How does a small, mostly loop-built surface hold a partner when greasy, aromatic and charged groups sit side by side on the same patch? That is the problem posed by this target, a Sushi domain-containing protein from Boreoeutheria, and the partner is a nanobody. Every structure and every outcome below is computed by a model; nothing has been measured in the laboratory.

Target sequence: MFNKSNNILFLDPKEKCGPPPAIDNGDMTTFPTSEYAPGSSVEYQCQSLYVLEGNKVITCRYGQWSEPPKCLDVCIVSEETMKKHNIQLGWSSKKKRYFQTRETVQFQCNSGYRRQTSQQTFRATCWDGKLTYPVCK
Starting nanobody sequence: QVQLQESGGGLVQAGGSLRLSCKASGIKLFYLVVTWYRQAPGKERELVALIIGSKKTYTVDSVKGRFTISRDNVQNTVYLEMNNLKPEDTAVYYCNADRSRLGLDYWGQGTQVTVSS

A model of the two together, with the target as the first chain:
């Protein structure tokens, strides 16, 4: 199958993979080894509150791993930004400062301030640690 | 049975330092969001600092640069190191561990911190 004399390089289906790639805010579900046979699979999981994006299982083929997943980041609401924008969280009793990706965060203007950004911006959605804050003046 | 126990509170003069501990039994704190709250007499309970996962931390502006949250996974303990303490830091400090987004979390009984002028 492999023939180098014709200046054609073929991918070697028997080539092993090295250790699977590390990912931020997550780990493999098994301990890594130094080598993996073609067709081997490994599975990832994210730390608590991080949201997995992509395929949690990757496979070794031709000495390369398929694309590992990403663990999407947690949003922490900035007290500094809320003060600068004259806003507060819209929840009344128990206030949380951390939100998962895809979670909606409701804001309202501080007393004596009016919305400067559209009403839609007051229901902000967390994505990968990023949150767009509305503004009141 | 899950239990959180705070310790390290006490009476200290302004400018002094304390280290609070939140030790857990029956659950591993490493897998949880751990938050320090405080409540002064006549005031609402307020968030002070939190730690998520291995390294993600947040500290409110009023104590930023003075308070540091950290964890020791071997001891299953989360710490709040409080430096340059001020009378307005006087409060009961509570440890909270959030297991689930459904609001299933655990609270300690609190530890008193009193800062004299």

Residues are numbered sequentially along each chain. On the target, L49, V74, I76 and Y98 offer nonpolar or aromatic surface, while D73, E79, E80 and E103 bring negative charge and K96 and R97 positive charge. In the starting model, the nanobody's V33, I52 and K56 lie against the nonpolar part, Y58 reaches I76 and R97, and D98 and R101, both in CDR3, meet Y98 and the Q100/E103 edge. Each mutant below is compared with the parent sequence, meaning the best design so far; the starting nanobody is the first parent.

Would you please tell me where the R101N mutant stands relative to the parent sequence in terms of binding the target?

Prediction: behind the parent, which is kept. In the parent, the binder's R101, in CDR3, packs against the target's L49 and Q100, hydrogen-bonds to Q100 and forms a salt bridge with E103. The mutant has no reliably modelled pose, so its new contacts can't be read. A likely reason for the loss is that asparagine is shorter and uncharged: it can't replace the salt bridge and offers less surface for packing.

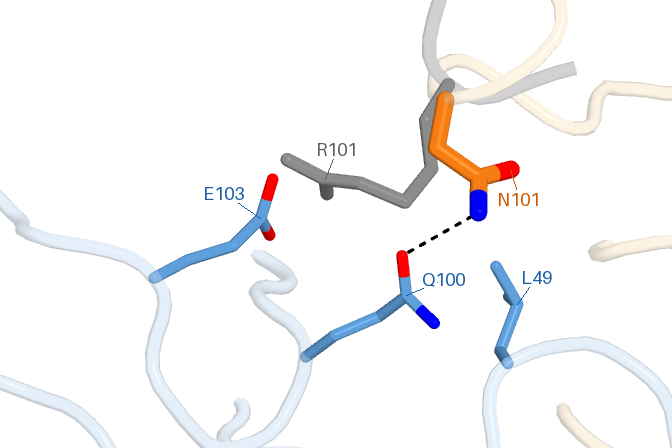
Close-up of R101N, with the old side chain in gray, the new one in orange and target residues L49, Q100 and E103 in blue. Here and below, any dashes link polar atoms that lie close in one sampled model; some don't hold up in repeat predictions, and the text doesn't count them.

Identify the impact of the paired substitution K56I and T57S on the binding strength of this nanobody.

Prediction: binding strength decreases sharply, and the parent sequence stands. Both residues are in CDR2. K56 forms a salt bridge with the target's D73 and packs on V74 and I76, whereas T57 only grazes I76. The model gives no dependable pose for the mutant. Isoleucine could still suit the nonpolar neighbors, but it has no charge to offer D73, which may be part of the cost. The two substitutions were made together, so their shares are unknown.

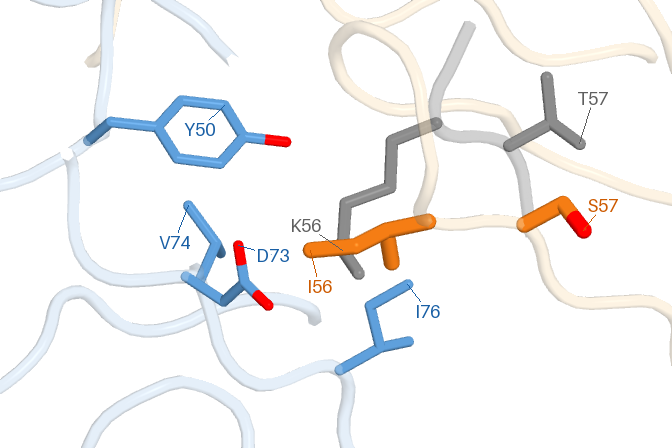
Close-up of K56I and T57S, with target residues Y50, D73, V74 and I76.

True or false: with F30L, R99N, S100P and R101Y, the nanobody no longer binds the target as well as the parent sequence.

Prediction: false; it is expected to bind better, and all four substitutions are carried forward. L30, in CDR1, makes light contact with the target's S48. In CDR3, N99 lightly touches S48 and L49, and P100 packs on Y98; the residues they replace had no steady contact. Y101 gives up arginine's salt bridge with E103 but packs on L49, Q100 and E103 and hydrogen-bonds to K96 and E103. Tyrosine plausibly suits this mixed spot because it joins an aromatic ring to a polar hydroxyl. Still, the gain belongs to the group, not to any one member.

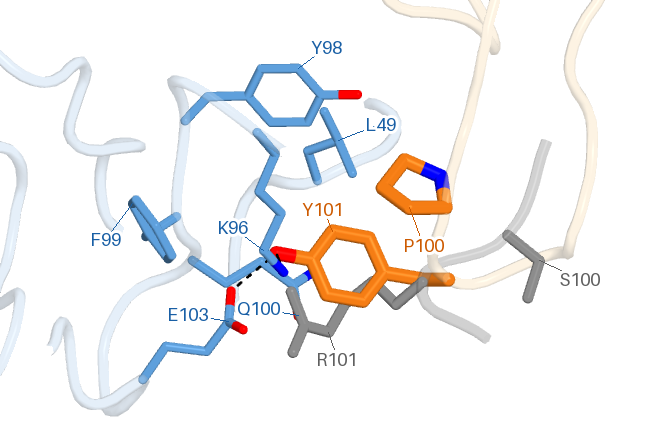
Close-up of R101Y and S100P, with target residues L49, K96, Y98, F99, Q100 and E103.

Is the V33I mutant predicted to bind the target more strongly?

Prediction: no, it appears to bind more weakly, so valine stays. The binder's V33 is in CDR1 and packs on the target's L49 and Y98. Isoleucine packs on the same two residues, and N99 even gains a hydrogen bond to S48. The listed contacts therefore don't explain the result. The lesson is one of caution: a conservative swap that keeps its neighbors can still be predicted to cost affinity.

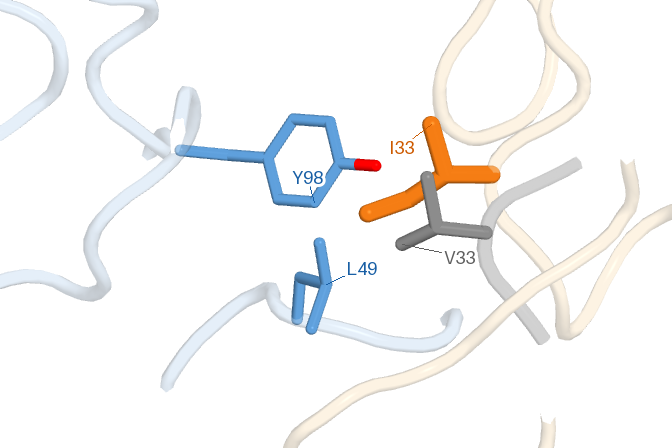
Close-up of V33I, with target residues L49 and Y98.

Would N99D together with Y101F be considered an affinity-maturing change?

Prediction: no, it erodes affinity badly, and the parent sequence is unchanged. Both positions are in CDR3. D99 loses the light contact that N99 had with the target's S48 and L49. F101 still packs on L49 and Q100, but the packing on E103 and the hydrogen bonds to K96 and E103 are gone. Phenylalanine has no hydroxyl, so it can't make those hydrogen bonds, a probable contributor. How much of the damage comes from D99 can't be told from this pair.

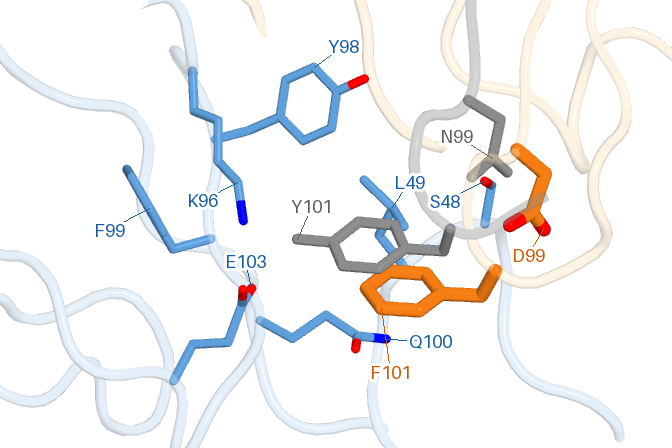
Close-up of Y101F and N99D, with target residues S48, L49, K96, Y98, F99, Q100 and E103.

Evaluate Y31S with Y101F: better binder, worse binder, or equivalent?

Prediction: worse binder; neither substitution is kept. In CDR1, Y31 only brushes the target's S48, while S31 makes a hydrogen bond to S48 through its backbone. In CDR3, F101 keeps the packing on L49, Q100 and E103 but loses the hydrogen bonds to K96 and E103. The missing hydroxyl is again a reasonable suspect, since the ring's packing survives. Y31S came along too, however, so the loss can't be pinned on F101 alone.

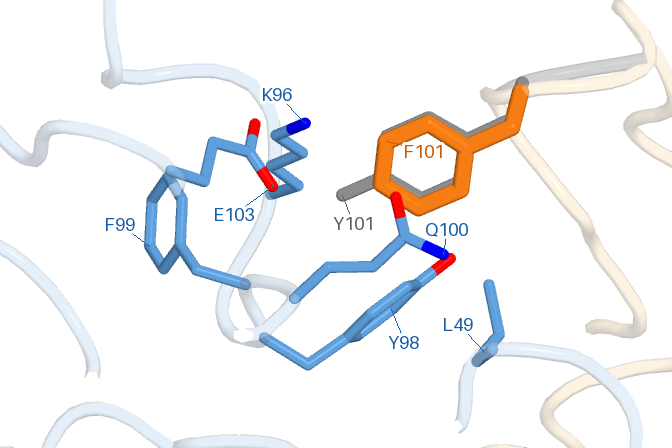
Close-up of Y101F, with target residues L49, K96, Y98, F99, Q100 and E103.

Where does the mutant carrying Y31G, V33Y, G53V and Y58D stand relative to the parent sequence in terms of binding the target?

Prediction: far behind the parent, which remains in place. Y31 and V33 are in CDR1, G53 and Y58 in CDR2. In the parent, Y31 lightly touches the target's S48, V33 packs on L49 and Y98, G53 skims Q47 and Y50, and Y58 packs on I76 and hydrogen-bonds to R97. No trustworthy pose exists for the mutant. Aspartate lacks the aromatic surface that covers I76, which may matter here, but four simultaneous substitutions leave the cause unresolved.

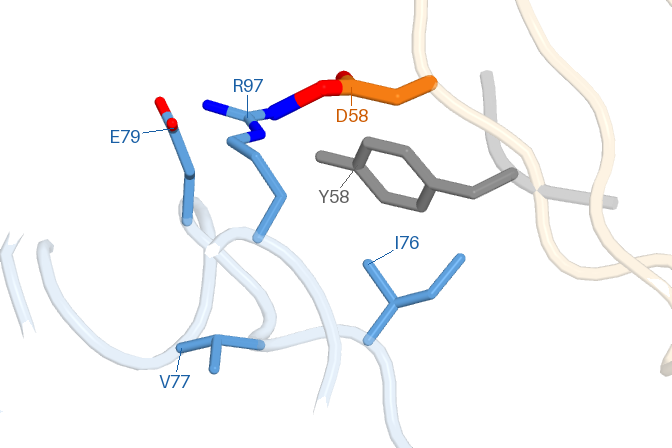
Close-up of Y58D, with target residues I76, V77, E79 and R97.

Identify the impact of G53M, S54R, Y58A and Y101F on the binding strength of this nanobody.

Prediction: binding strength falls by a large margin, and nothing is carried forward. The first three positions are in CDR2, the last in CDR3. The parent's S54 hydrogen-bonds to the target's Q47 through both backbone and side chain, G53 sits lightly by Q47 and Y50, Y58 packs on I76 and bonds to R97, and Y101 holds the K96/E103 region. The model doesn't settle on a credible pose for the mutant. Alanine removes both the ring and the hydroxyl of Y58, one plausible loss among several that can't be separated.

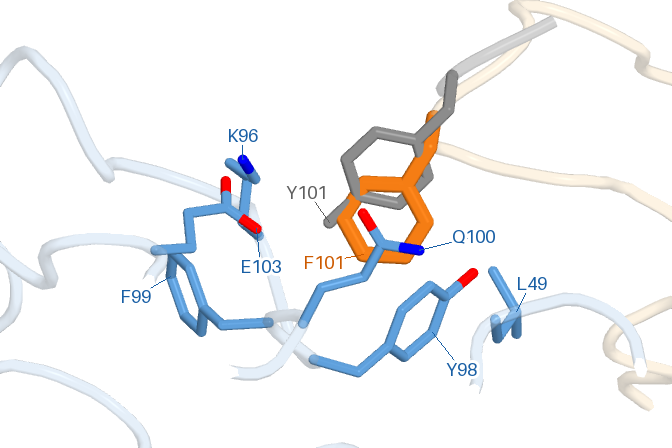
Close-up of Y101F, with target residues L49, K96, Y98, F99, Q100 and E103.

True or false: with L30E and L32F, the nanobody no longer binds the target as well as the parent sequence.

Prediction: false; it is modelled as the better binder, and E30 and F32 join the parent sequence. Both are in CDR1, yet neither gains a notable contact: E30 touches the target's S48 as lightly as L30 did, and F32, like L32, has no steady contact. Elsewhere, the binder's L50 now packs on Y98 and N99 hydrogen-bonds to S48. That same N99 bond appeared in the weaker V33I mutant, so it isn't enough to explain a gain. The contacts leave the cause open, and the pair shares the credit.

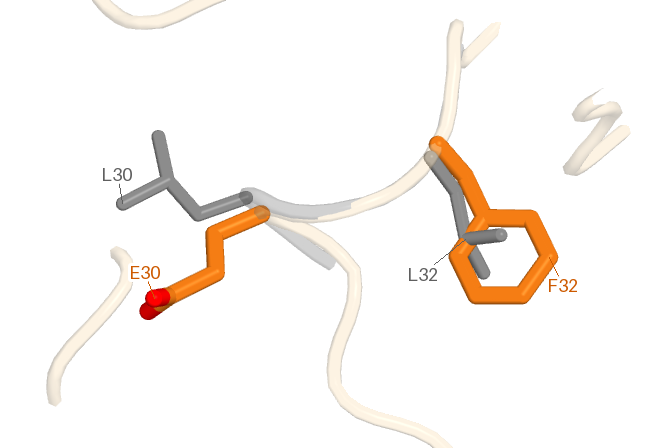
Close-up of L30E and L32F; no target residue is close enough to be drawn.

Is the mutant with G53V and P100D predicted to bind the target more strongly?

Prediction: no, it appears to bind far more weakly, and the parent sequence keeps G53 and P100. In CDR3, P100 packs on the target's K96 and Y98; D100 instead forms a salt bridge with K96, makes a backbone hydrogen bond to Y98 and still packs on Y98. In CDR2, V53 packs on Q47 and Y50, which glycine only skimmed. Y101 also gains packing on Y98. Against this, L50 and I52 lose their packing on Y98, and S54 loses its backbone hydrogen bond to Q47. Valine's added bulk may disturb CDR2, though this pair alone can't prove it.

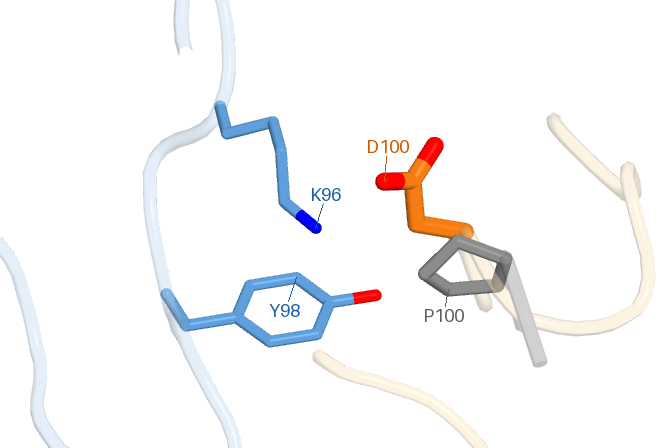
Close-up of P100D, with target residues K96 and Y98.

Would T57D with Y101N be considered an affinity-maturing change?

Prediction: no, it erodes affinity, and the parent sequence holds. In CDR2, D57 grazes the target's I76 just as T57 did. In CDR3, Y101 packs on L49, Q100 and E103, bonds to K96 and E103, and also hydrogen-bonds to the backbone of Q100; N101 merely touches L49 and Q100. Y58 gains a hydrogen bond to R97 and P100 packs on L49, while D61 loses packing on E80. Asparagine is small and not aromatic, so it probably can't fill tyrosine's place, although T57D may also contribute.

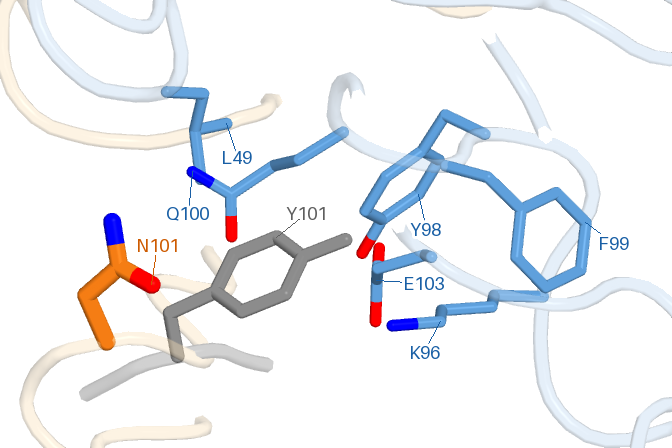
Close-up of Y101N, with target residues L49, K96, Y98, F99, Q100 and E103.

Evaluate Y31A, S54Q, K55R and Y58M: better binder, worse binder, or equivalent?

Prediction: equivalent, or nearly so; the parent sequence is retained. A31, in CDR1, keeps the backbone hydrogen bond to the target's S48. The other three are in CDR2. Q54 keeps the backbone bond to Q47 but loses the side-chain one, and R55 loses K55's light touch on D24 and N25. M58 still packs on I76 but gives up Y58's hydrogen bonds to E80 and to the backbone of E79. D61 also loses packing on E80. Methionine is nonpolar, which probably helps preserve the I76 contact. The group is tolerated as a whole; effects within it could offset one another.

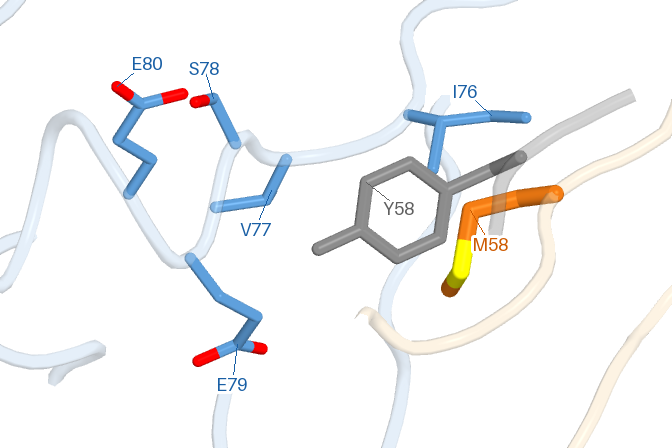
Close-up of Y58M, with target residues I76, V77, S78, E79 and E80.

Where does the P100D mutant stand relative to the parent sequence in terms of binding the target?

Prediction: ahead of the parent, so D100 is carried forward. This CDR3 residue trades proline's packing on the target's K96 and Y98 for a salt bridge with K96, a backbone hydrogen bond to Y98 and continued packing on Y98. D98 and Y101 also pack on Y98, and V60 on E80, while L50 and I52 lose contact with Y98. Opposite charges offer a sensible reason for the gain. The comparison also clarifies an earlier result: G53V with P100D fell far behind, so in that setting valine at 53 accounts for the predicted damage.

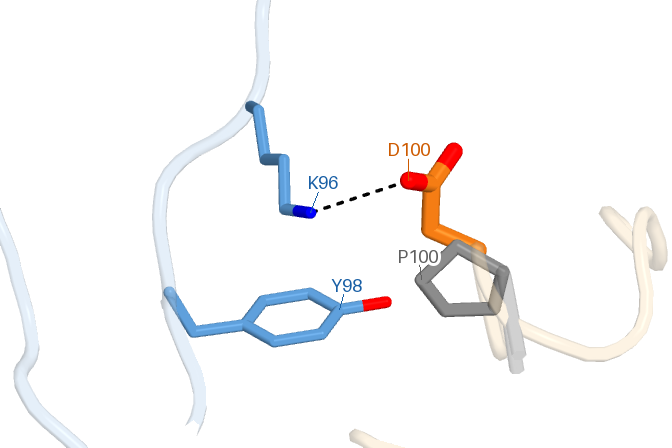
Close-up of P100D, with target residues K96 and Y98.

Identify the impact of F32Y, D98G, D100P and Y101R on the binding strength of this nanobody.

Prediction: binding strength decreases greatly, and the parent sequence is kept. Y32, in CDR1, has no steady contact, like F32 before it. The rest are in CDR3. G98 loses D98's hydrogen bond to and packing on the target's Y98. P100 packs on L49 and Y98 but gives up the salt bridge with K96. R101 barely meets L49, where Y101 had packed on L49, Y98, Q100 and E103 and bonded to E103 and the backbone of Q100. New contacts from I52 to Y98 and Y58 to E79 don't make up for this. Loss of the negative charge facing K96 is one likely factor, but the shares can't be divided.

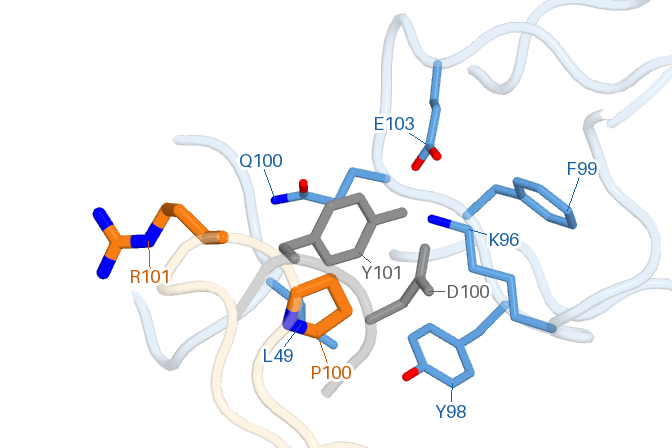
Close-up of Y101R and D100P, with target residues L49, K96, Y98, F99, Q100 and E103.

True or false: with D98V, the nanobody no longer binds the target as well as the parent sequence.

Prediction: true, it is expected to bind much less well, and aspartate stays. D98, in CDR3, hydrogen-bonds to the target's Y98 and packs on it; V98 only brushes that residue. Valine's side chain is nonpolar and can't form the hydrogen bond, a likely reason for the drop. Other contacts shift as well: Y31 loses its backbone bond to S48, V60 its packing on E80, and D100 bonds to Y98 through its side chain, not its backbone. This time a single substitution carries the whole effect.

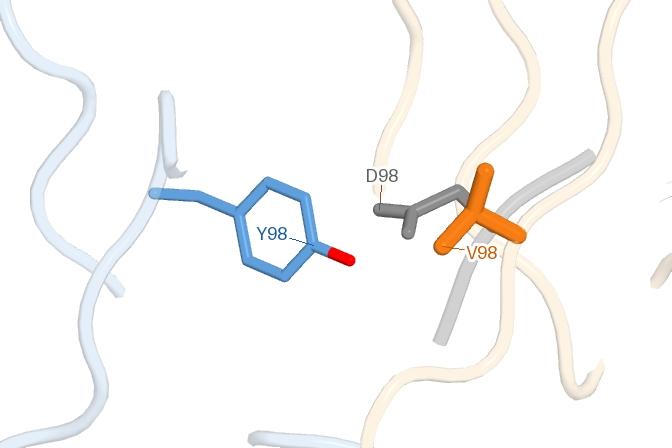
Close-up of D98V, with target residue Y98.

Is the G53M mutant predicted to bind the target more strongly?

Prediction: no, it appears to bind far more weakly, and glycine is kept. G53, in CDR2, only lightly touches the target's Q47 and Y50, so little direct contact is at stake. The mutant's pose is too uncertain to interpret. Methionine is much larger than glycine, and the likely problem is room for a side chain here, in keeping with the result for valine.

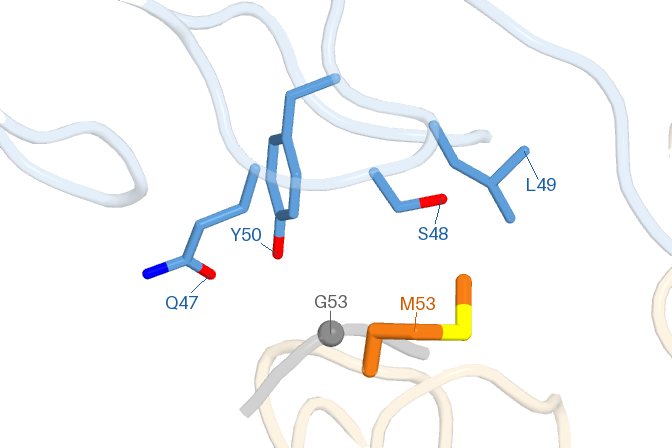
Close-up of G53M, with target residues Q47, S48, L49 and Y50.

Would I52T with D98E be considered an affinity-maturing change?

Prediction: no, it erodes affinity severely, and the parent sequence stands. I52, in CDR2, packs on the target's L49, V74 and I76, and D98, in CDR3, bonds to and packs on Y98. No usable pose is available for the mutant. Threonine is smaller and more polar than isoleucine, so it probably covers the nonpolar patch less well. Glutamate keeps the charge of D98 but is longer; whether that hurts can't be isolated here.

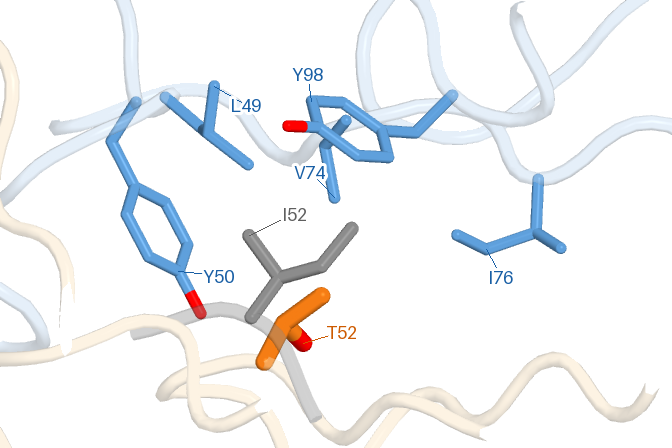
Close-up of I52T, with target residues L49, Y50, V74, I76 and Y98.

The best design overall is the parent sequence that P100D produced. Relative to the starting nanobody it carries F30E, L32F, R99N, S100D and R101Y, and it is predicted to bind far better than that start, with a confidently modelled interface.

Final nanobody sequence: QVQLQESGGGLVQAGGSLRLSCKASGIKLEYFVVTWYRQAPGKERELVALIIGSKKTYTVDSVKGRFTISRDNVQNTVYLEMNNLKPEDTAVYYCNADNDYLGLDYWGQGTQVTVSS

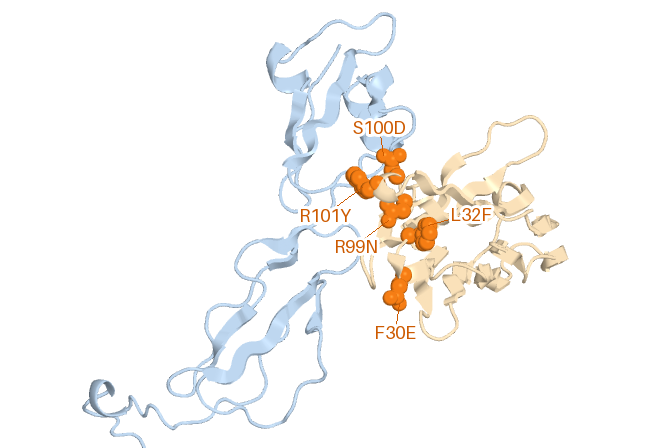
The whole final complex, with the target in pale blue, the nanobody in pale orange and the side chains that differ from the start shown as orange spheres.

What, then, does this target want from a binder? The predictions favor a CDR3 that is polar but not uniformly so. Position 98 wants aspartate facing the target's Y98; valine alone costs a great deal, and glycine and glutamate appear only in failing groups. Position 100 favors aspartate, which pairs with K96. Position 101 favors tyrosine, whose ring and hydroxyl both find partners around L49, Q100 and E103. Asparagine loses there on its own against arginine, and phenylalanine, asparagine and arginine all lose against tyrosine, though always in company.

In CDR2, the predictions favor a nonpolar I52 over V74 and I76 and a positive K56 beside D73, though both lessons rest on combined substitutions. Position 58 should cover I76: tyrosine does so, methionine is tolerated within a neutral group, and aspartate and alanine occur only in losing ones. Glycine at 53 is the firmest warning, since both valine and methionine are predicted to be very costly there.

In CDR1, V33 is best left alone, as even isoleucine is predicted to weaken binding. Y31 looks more forgiving, because its link to S48 runs through the backbone and alanine keeps it. E30 and F32 help as a pair for reasons the contacts don't reveal. Above all, avoid bulk at 53, lost charge opposite K96 or D73, and the assumption that a preserved contact means preserved affinity.